# A nanobody at the surface of UPF0235 protein AMJ72_04490

The target is AMJ72_04490, a small UPF0235 protein from Pseudomonadota. Its binding site joins a short strand, one face of a helix and a loop rich in arginine and proline.

Target sequence: MPAWCRRDGPDLVLIVHLQPRASHDELAGIAGEALKIRIAAPPVDGKANDRLIIFLARVFDVPRSMVRLEHGASGRHKRVRVRSPRRLPPGFDWP

Starting nanobody: EVQLVESGGGVVQPGGSLRLSCAASGFTFSDYDTYWYRQAAGIERELIAYIMPYDIIFYVDSVKGRFTISRDNSENTMYLQMNSLRAEDTGLYYCARSTWESTSGGLATDVIDHWGQGTLVTVSS

Computed backbone of the complex, before any changes:
């Protein structure tokens, strides 16, 4: 199993390395043990976290309520659960 | 009725730049995942980059920092700006559209449902 993503029943659990202050939102590849994601949001008052949740909901085609930040709210490395993803974007080896 | 027409290919020297365009008709780019692929002679088509609704972007490692994907939704046109071109970038470049559909089991993958005709990029000294 890759370090950045595992299945937990119907769910995906992601280890995300978040880069705020980007010019656009991007699936930026795998960096070591994390999925690197760039977010066009400032790293203040949870704005980057909120945009990350919206981003992942769009990527995996699920409602926002199906995406939960489980760990790392104040850090750049975050554990995020995507419940019952309806699609998997190409370019990655999904479990 | 859906059509994708690429343009902007040509011959350039290594280190040069080209901008490819993909004009769409029969659908709105902002509603779909849309892609650039390329195909070198004797090799299967390879993904280069894509852009999803809300301008969510992906690049493969071999083009990161050199290529930029974008869309102009008012002109219904997608672009690929290619800088610092190398010989290995030579190939036929396609734009494509996907839908994601569950064919069974409830988990979808992206399925390319329309391809353009391609535009040729040749990088040679």
């Amino acid at each position: 199993m890759p370090a950045w993503c595992r299945r937990d029943g119907p769910d995906l659990v992601l280890i995300v390395h978040l880069q705020p202050r980007a010019s656009h939102d991007e699936l930026a590849g795998i960096a070591g043990e994390a999925l690197k994601i760039r977010i066009a949001a400032p790293p203040v008052d949870g704005k980057a976290n909120d945009r990350l949740i919206i981003f992942l909901a769009r990527v995996f085609d699920v409602p926002r309520s199906m995406v939960r930040l489980e760990h790392g709210a104040s850090g750049r490395h975050k554990r995020v659960r995507v419940r019952s993803p309806r699609r998997l974007p190409p370019g990655f080896d999904w479990p | 009725e859906v059509q994708l027409v690429e343009s902007g290919g040509g011959v350039v020297q290594p280190g040069g730049s080209l901008r490819l365009s993909c004009a769409a008709s029969g659908f709105t780019f902002s509603d779909y995942d849309t892609y650039w692929y390329r195909q070198a002679a004797g090799i299967e088509r390879e993904l280069i980059a894509y852009i999803m609704p809300y301008d969510i972007i992906f690049y493969v490692d071999s083009v990161k920092g050199r290529f930029t994907i974008s869309r102009d939704n008012s002109e219904n046109t997608m672009y690929l700006q290619m800088n610092s071109l190398r010989a290995e970038d030579t190939g036929l470049y396609y734009c494509a559209r996907s839908t994601w559909e569950s064919t069974s089991g409830g988990l979808a993958t992206d399925v390319i449902d329309h391809w353009g005709q391609g535009t040729l990029v040749t990088v040679s000294s």

Every structure and effect here is computed, not measured, with outcomes reflecting how a model rates the predicted interface. Numbering is sequential along each chain and follows no antibody scheme.

The nanobody's second binding loop, CDR2, reaches all three parts of the site: the strand and its approach (target H24 to G29), the helix (target F55, R58 and V59) and the loop (target P85 to F92). Its other binding loops, CDR1 and CDR3, gather around target R87 and P90.

## The helix face and its neighbours

Trial 1 changes Y to E at position 54, I to P at position 57 and Y to W at position 59, and scores far below the starting design. At the start, binder Y54 lies against target R58 and binder Y59 against target E26. Binder I57 touches target H24 while its backbone hydrogen-bonds to that of target D25 and L27. The variant has no reliable pose. Proline lacks a backbone NH and could disrupt this pairing, though the other mutations may share the blame.

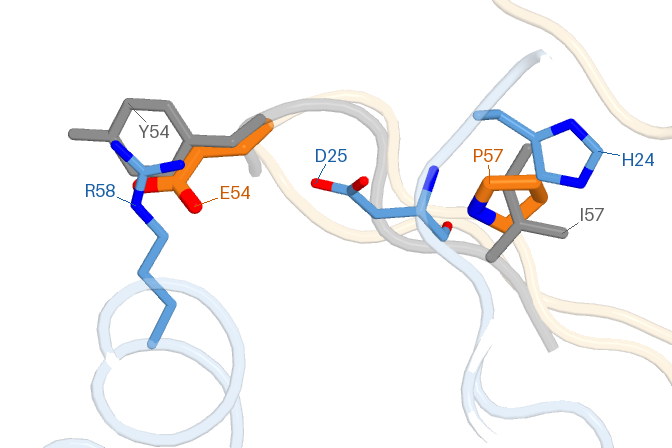
I to P at position 57 and Y to E at position 54 are laid onto the earlier pose, with old side chains gray, new ones orange and target H24, D25 and R58 blue. Dashes in these pictures mark polar contacts in a single prediction; the text goes by what most predictions agree on, which may be fewer bonds.

Trial 2 combines Y to K at position 35, Y to D at position 54 and D to Y at position 110. Predicted affinity decreases sharply, so the start remains the running best. The mutations replace the tyrosines resting on target P90 and R58, along with an aspartate that touches target P90 and forms a salt bridge with target R87. The model cannot place this variant with confidence, and the three effects cannot be separated.

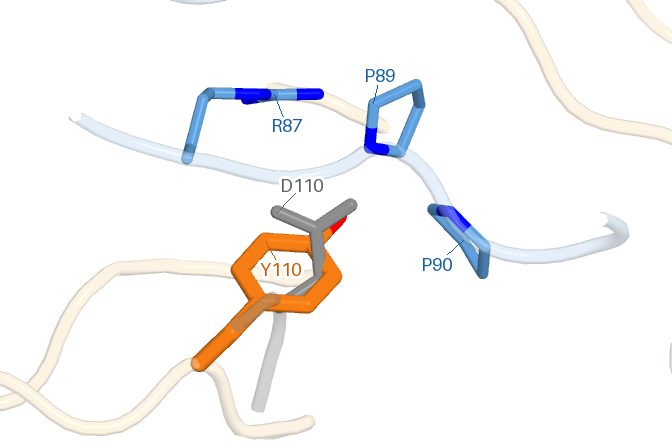
D to Y at position 110 is laid onto the earlier pose beside target R87, P89 and P90.

Trial 3 makes one mutation, Y to G at position 54, and scores about level with the running best. The tyrosine ring lies against target R58, whereas glycine hardly reaches it. This suggests that the ring contributes little overall: a visible contact need not be an important one. The design keeps Y54.

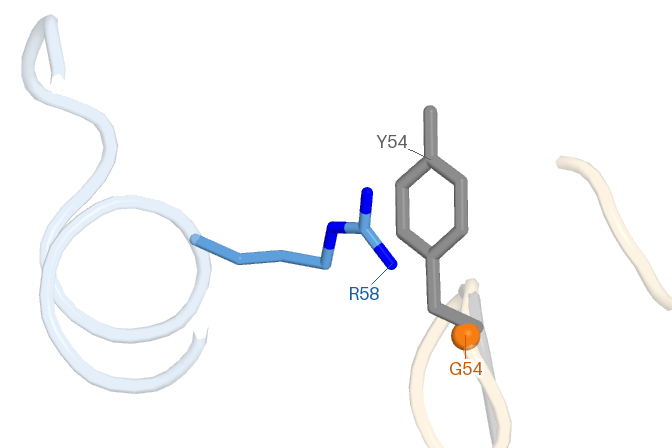
Y to G at position 54 is shown beside target R58.

## Around the loop arginines

Trial 4 changes A to K at position 108, and predicted affinity increases. The alanine rests on target R87 and makes backbone hydrogen bonds with target R86 and L88. Lysine keeps the bond to R86 and reaches target D61 to form a salt bridge. That pairing may outweigh both the positive charge now close to target R86 and the loss of contact between binder Y35 and target P90. K108 is carried forward.

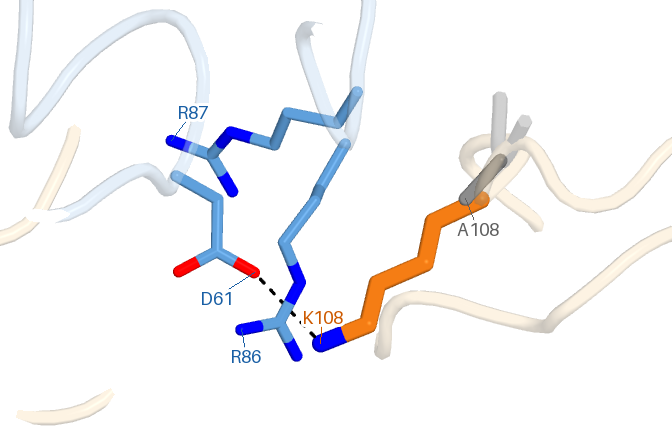
A to K at position 108 is shown with target D61, R86 and R87.

Trial 5, D to P at position 33, is expected to give a much weaker binder than the running best. Binder D33 forms a salt bridge with target R87, and with proline there the model finds no dependable pose. Either the missing charge or proline's constraint on the CDR1 backbone could be responsible. The mutation is dropped.

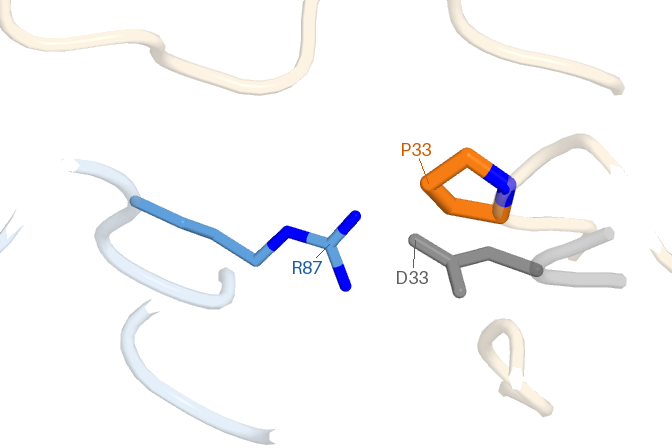
D to P at position 33 is shown near target R87.

Trial 6 brings D to I at position 33, I to L at position 57 and L to I at position 107, and scores above the running best. Binder I33 now lies against target R87 in place of the salt bridge. Binder L57 keeps the backbone pairing and the contact with target H24, and also touches target E26. Position 107 shifts from target R86 to R87 and L88, while binder I56 loses touch with target R58.

All three mutations are carried forward, though none can be credited alone. Since the charge at position 33 is dispensable here, backbone restriction becomes the likelier explanation for trial 5.

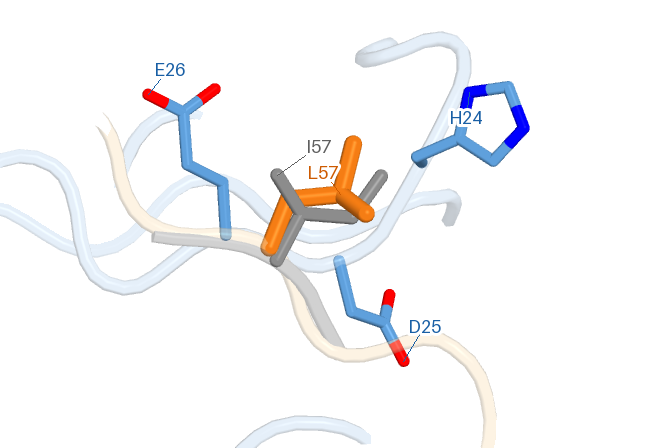
I to L at position 57 is shown with target H24, D25 and E26.

## CDR2 between helix and strand

Trial 7 changes M to Y at position 52, and predicted affinity decreases greatly. In the running best, methionine touches target P89. Tyrosine keeps that contact, adds target V59 and R87, and hydrogen-bonds to the V59 backbone. These added contacts do not explain the loss, though a rigid ring may fit this space less comfortably than a flexible chain.

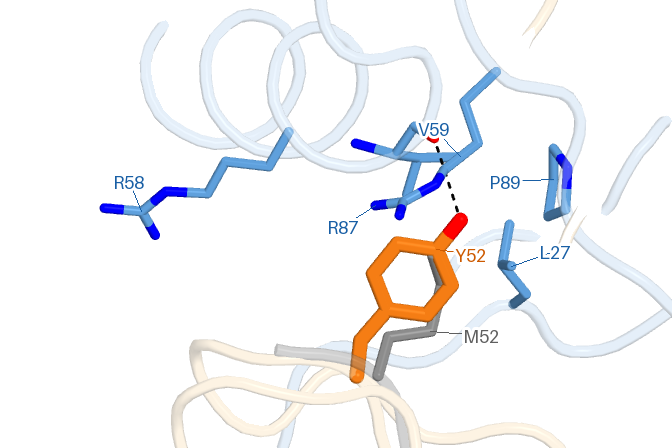
M to Y at position 52 is shown among target L27, R58, V59, R87 and P89.

Trial 8 pairs D to K at position 55 with F to L at position 58, and scores far below the running best. Binder D55 only grazes target D25, while binder F58 sits against target G91 and F92. No trustworthy pose emerges for the variant. Leucine may cover this patch less well than a flat aromatic ring, but the charge reversal could matter too.

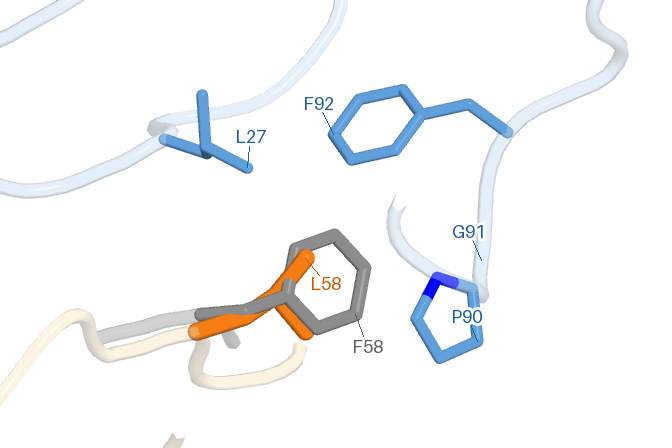
F to L at position 58 is shown with target L27, P90, G91 and F92.

Trial 9 changes M to D at position 52 and I to L at position 56, and the result is expected to be a far weaker binder. The original side chains meet nonpolar surfaces, with binder M52 on target P89 and binder I56 on target F55 and V59. The variant's placement is uncertain. A carboxylate is plausibly costly in such surroundings, and leucine's different branching may also suit the helix poorly.

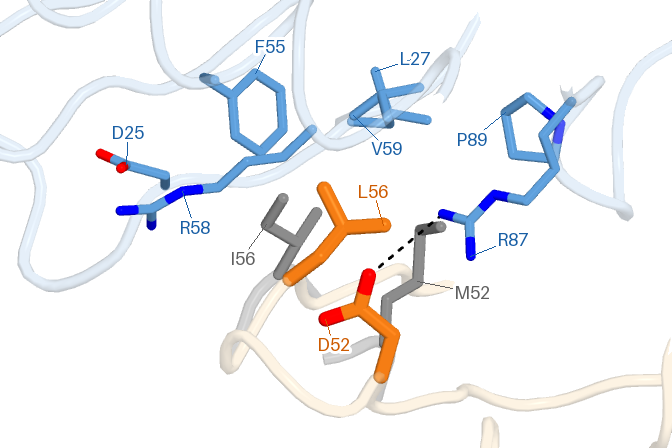
M to D at position 52 and I to L at position 56 are shown near target residues including F55, V59 and P89.

## Along the strand

Trial 10 introduces D to G at position 55 and L to F at position 57, and predicted affinity decreases steeply. Position 55 still just brushes target D25, and binder F57 retains the leucine's contacts with target H24 and E26 and its backbone pairing. Binder M52 and F58 even gain contacts, with target V59 and L27 respectively. The contacts offer no clear cause, although glycine could loosen the CDR2 turn or phenylalanine could strain the fit. The running best is still the trial 6 design.

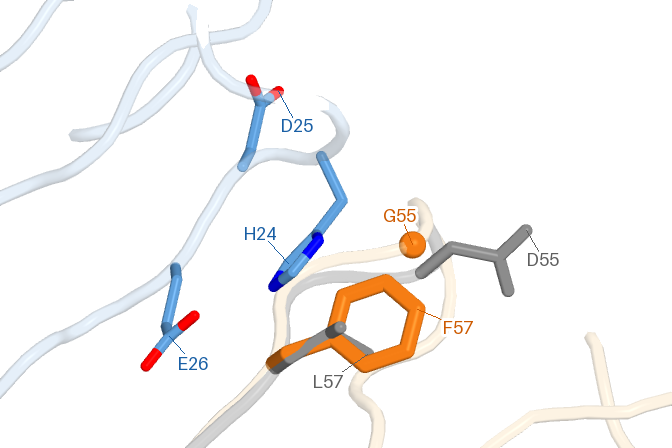
D to G at position 55 and L to F at position 57 are shown with target H24, D25 and E26.

Trial 11, with Y to R at position 59 and D to A at position 110, scores above the running best. Where tyrosine simply lies against target E26, arginine forms a salt bridge with it. Binder A110 gives up the aspartate's salt bridge to target R87 and settles on target P90, a nonpolar ring suited to a methyl group. Elsewhere, binder F58 gains contact with target L27, binder W100 with target L88, and binder K108 with target R87. The new charge pair, the closer packing or both may explain the gain, and both mutations are carried forward.

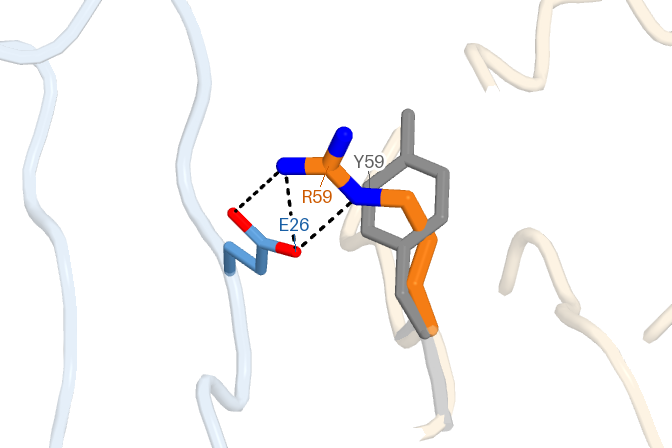
Y to R at position 59 is shown beside target E26.

Trial 12 changes Y to L at position 50 and L to R at position 57, giving what is expected to be a much weaker binder. Binder L50 still touches target P90 but has no hydroxyl to bond to its backbone. Binder R57 keeps the contact with target H24 and the backbone bond to target L27, but loses the contact with E26 and the bond to D25. Binder M52 gains a contact with target P89, which apparently cannot make up for hydrogen bonds lost at both mutated sites.

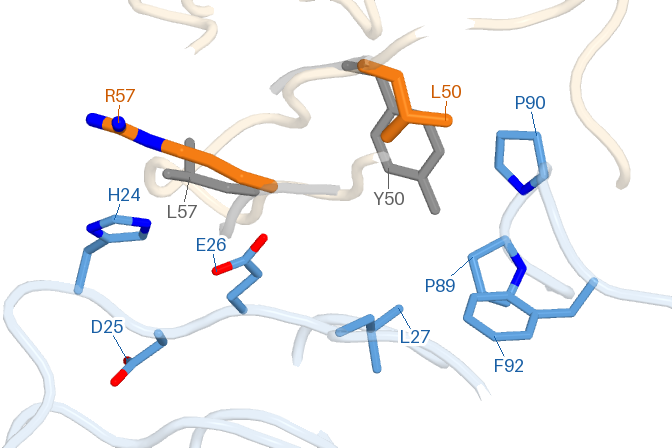
Y to L at position 50 and L to R at position 57 are shown with target H24 to L27, P89, P90 and F92.

## The proline-rich loop and its surroundings

Trial 13 combines Y to D at position 54 with I to W at position 107, and scores far below the running best. Binder D54 still meets target R58. Binder I107 lies on target R87 and L88, whereas tryptophan keeps L88 and exchanges R87 for target R7 and R86. Because removing the ring at position 54 makes little difference in trial 3, the bulky tryptophan is a reasonable suspect, but a penalty specific to aspartate remains possible.

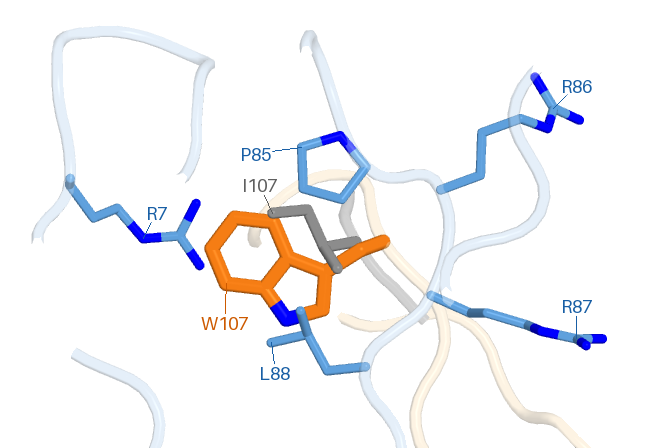
I to W at position 107 is shown with target R7 and P85 to L88.

Trial 14 changes only Y to Q at position 50, and predicted affinity decreases by a wide margin. Binder Y50 both rests on target P90 and hydrogen-bonds to its backbone, and the glutamine variant cannot be positioned reliably. Glutamine can donate a hydrogen bond but lacks tyrosine's reach and flat surface. Read alongside the leucine in trial 12, this suggests that the site favors ring and hydroxyl together.

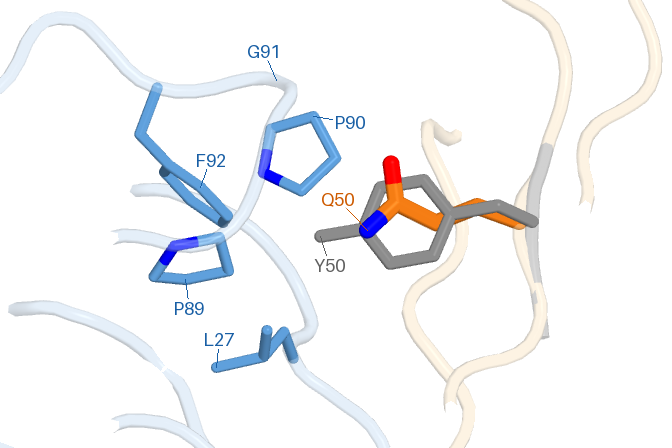
Y to Q at position 50 is laid onto the earlier pose near target L27 and P89 to F92.

Trial 15 introduces Y to E at position 54, W to E at position 100 and I to K at position 107. It is expected to be a far weaker binder. Both glutamates form salt bridges with target R87, and binder E54 still touches target R58. However, the packing of binder W100 and I107 against target R87 and L88 disappears, and binder K107 sits near the like charge of target R7. Binder I33, F58 and K108 also lose their packing against target P90, L27 and R87, respectively. The new salt bridges seem a poor exchange for so much nonpolar contact.

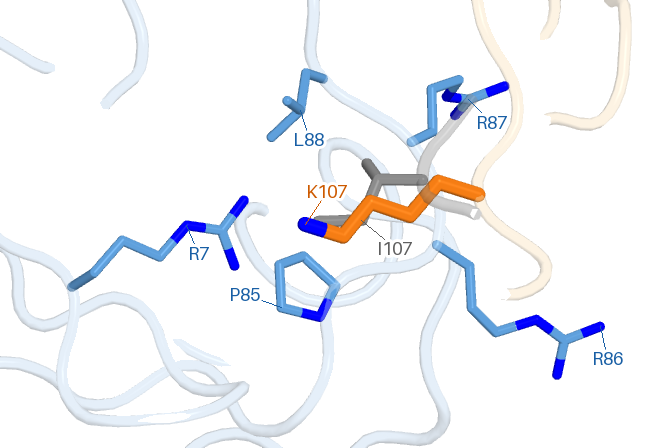
I to K at position 107 is shown with target R7 and P85 to L88.

Trial 16 changes Y to L at position 50, L to S at position 57 and R to Y at position 59, and scores far below the running best. It removes the hydroxyl that bonds to target P90, the leucine lying on target H24 and E26, and the charge that pairs with E26. The model settles on no convincing pose, perhaps because the grip on loop and strand is disturbed at once.

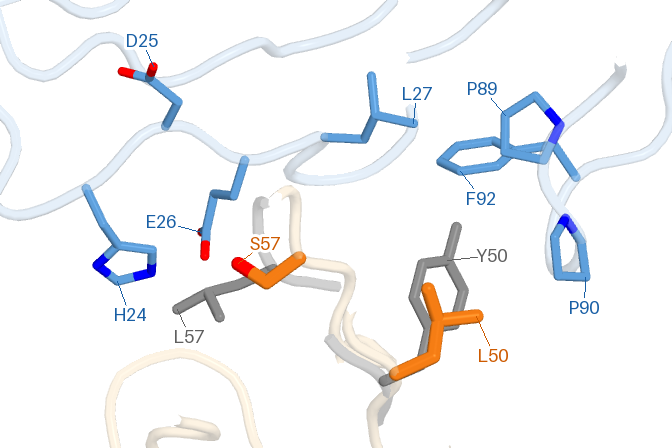
Y to L at position 50 and L to S at position 57 are shown with target H24 to L27, P89, P90 and F92.

## The whole interface

The overall best is the trial 11 design, which scores far above the start and differs from it by I33, L57, R59, I107, K108 and A110.

Final nanobody: EVQLVESGGGVVQPGGSLRLSCAASGFTFSDYITYWYRQAAGIERELIAYIMPYDILFRVDSVKGRFTISRDNSENTMYLQMNSLRAEDTGLYYCARSTWESTSGGIKTAVIDHWGQGTLVTVSS

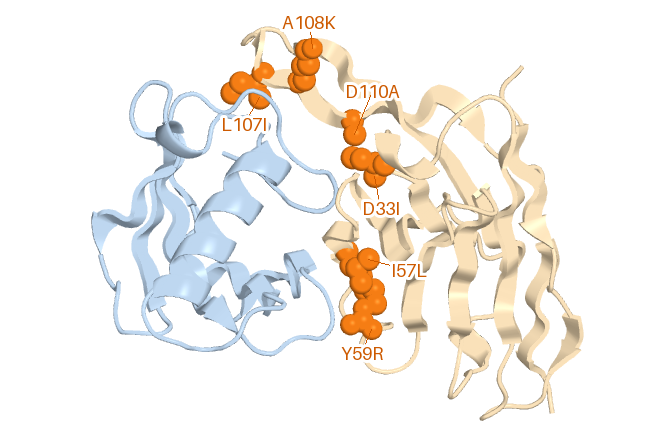
The final complex shows the target in pale blue and the binder in pale orange, with side chains that differ from the start as orange spheres.

Along the target strand, the predictions favor a medium-sized aliphatic residue at binder position 57, its backbone paired with target D25 and L27, and an arginine at 59 facing target E26. Nearby, binder I56 covers target F55 and V59, binder F58 covers target L27, G91 and F92, and the untested framework residue K64 bonds to the backbone of target A28.

At target P90, the clearest preference is for tyrosine at binder position 50, accompanied by I33, Y35 and A110. Around target R87 and L88, the predictions favor nonpolar packing from binder W100 and I107, and acidic partners for R87 appear unnecessary. Lysine at binder position 108 is favored on its own and pairs with the loop backbone, although its salt bridge to target D61 is absent from the final model.

The clearest things to avoid in the binder are proline at 33, glutamine at 50 and tyrosine at 52, each of which sharply lowers predicted affinity by itself. Evidence from combined mutations also counts, less firmly, against acids at 52, 54 or 100, tryptophan or lysine at 107, and proline, aromatic or polar residues at 57. Overall, the predictions favor intact backbone pairing and well-fitted nonpolar side chains, with a few well-placed charges.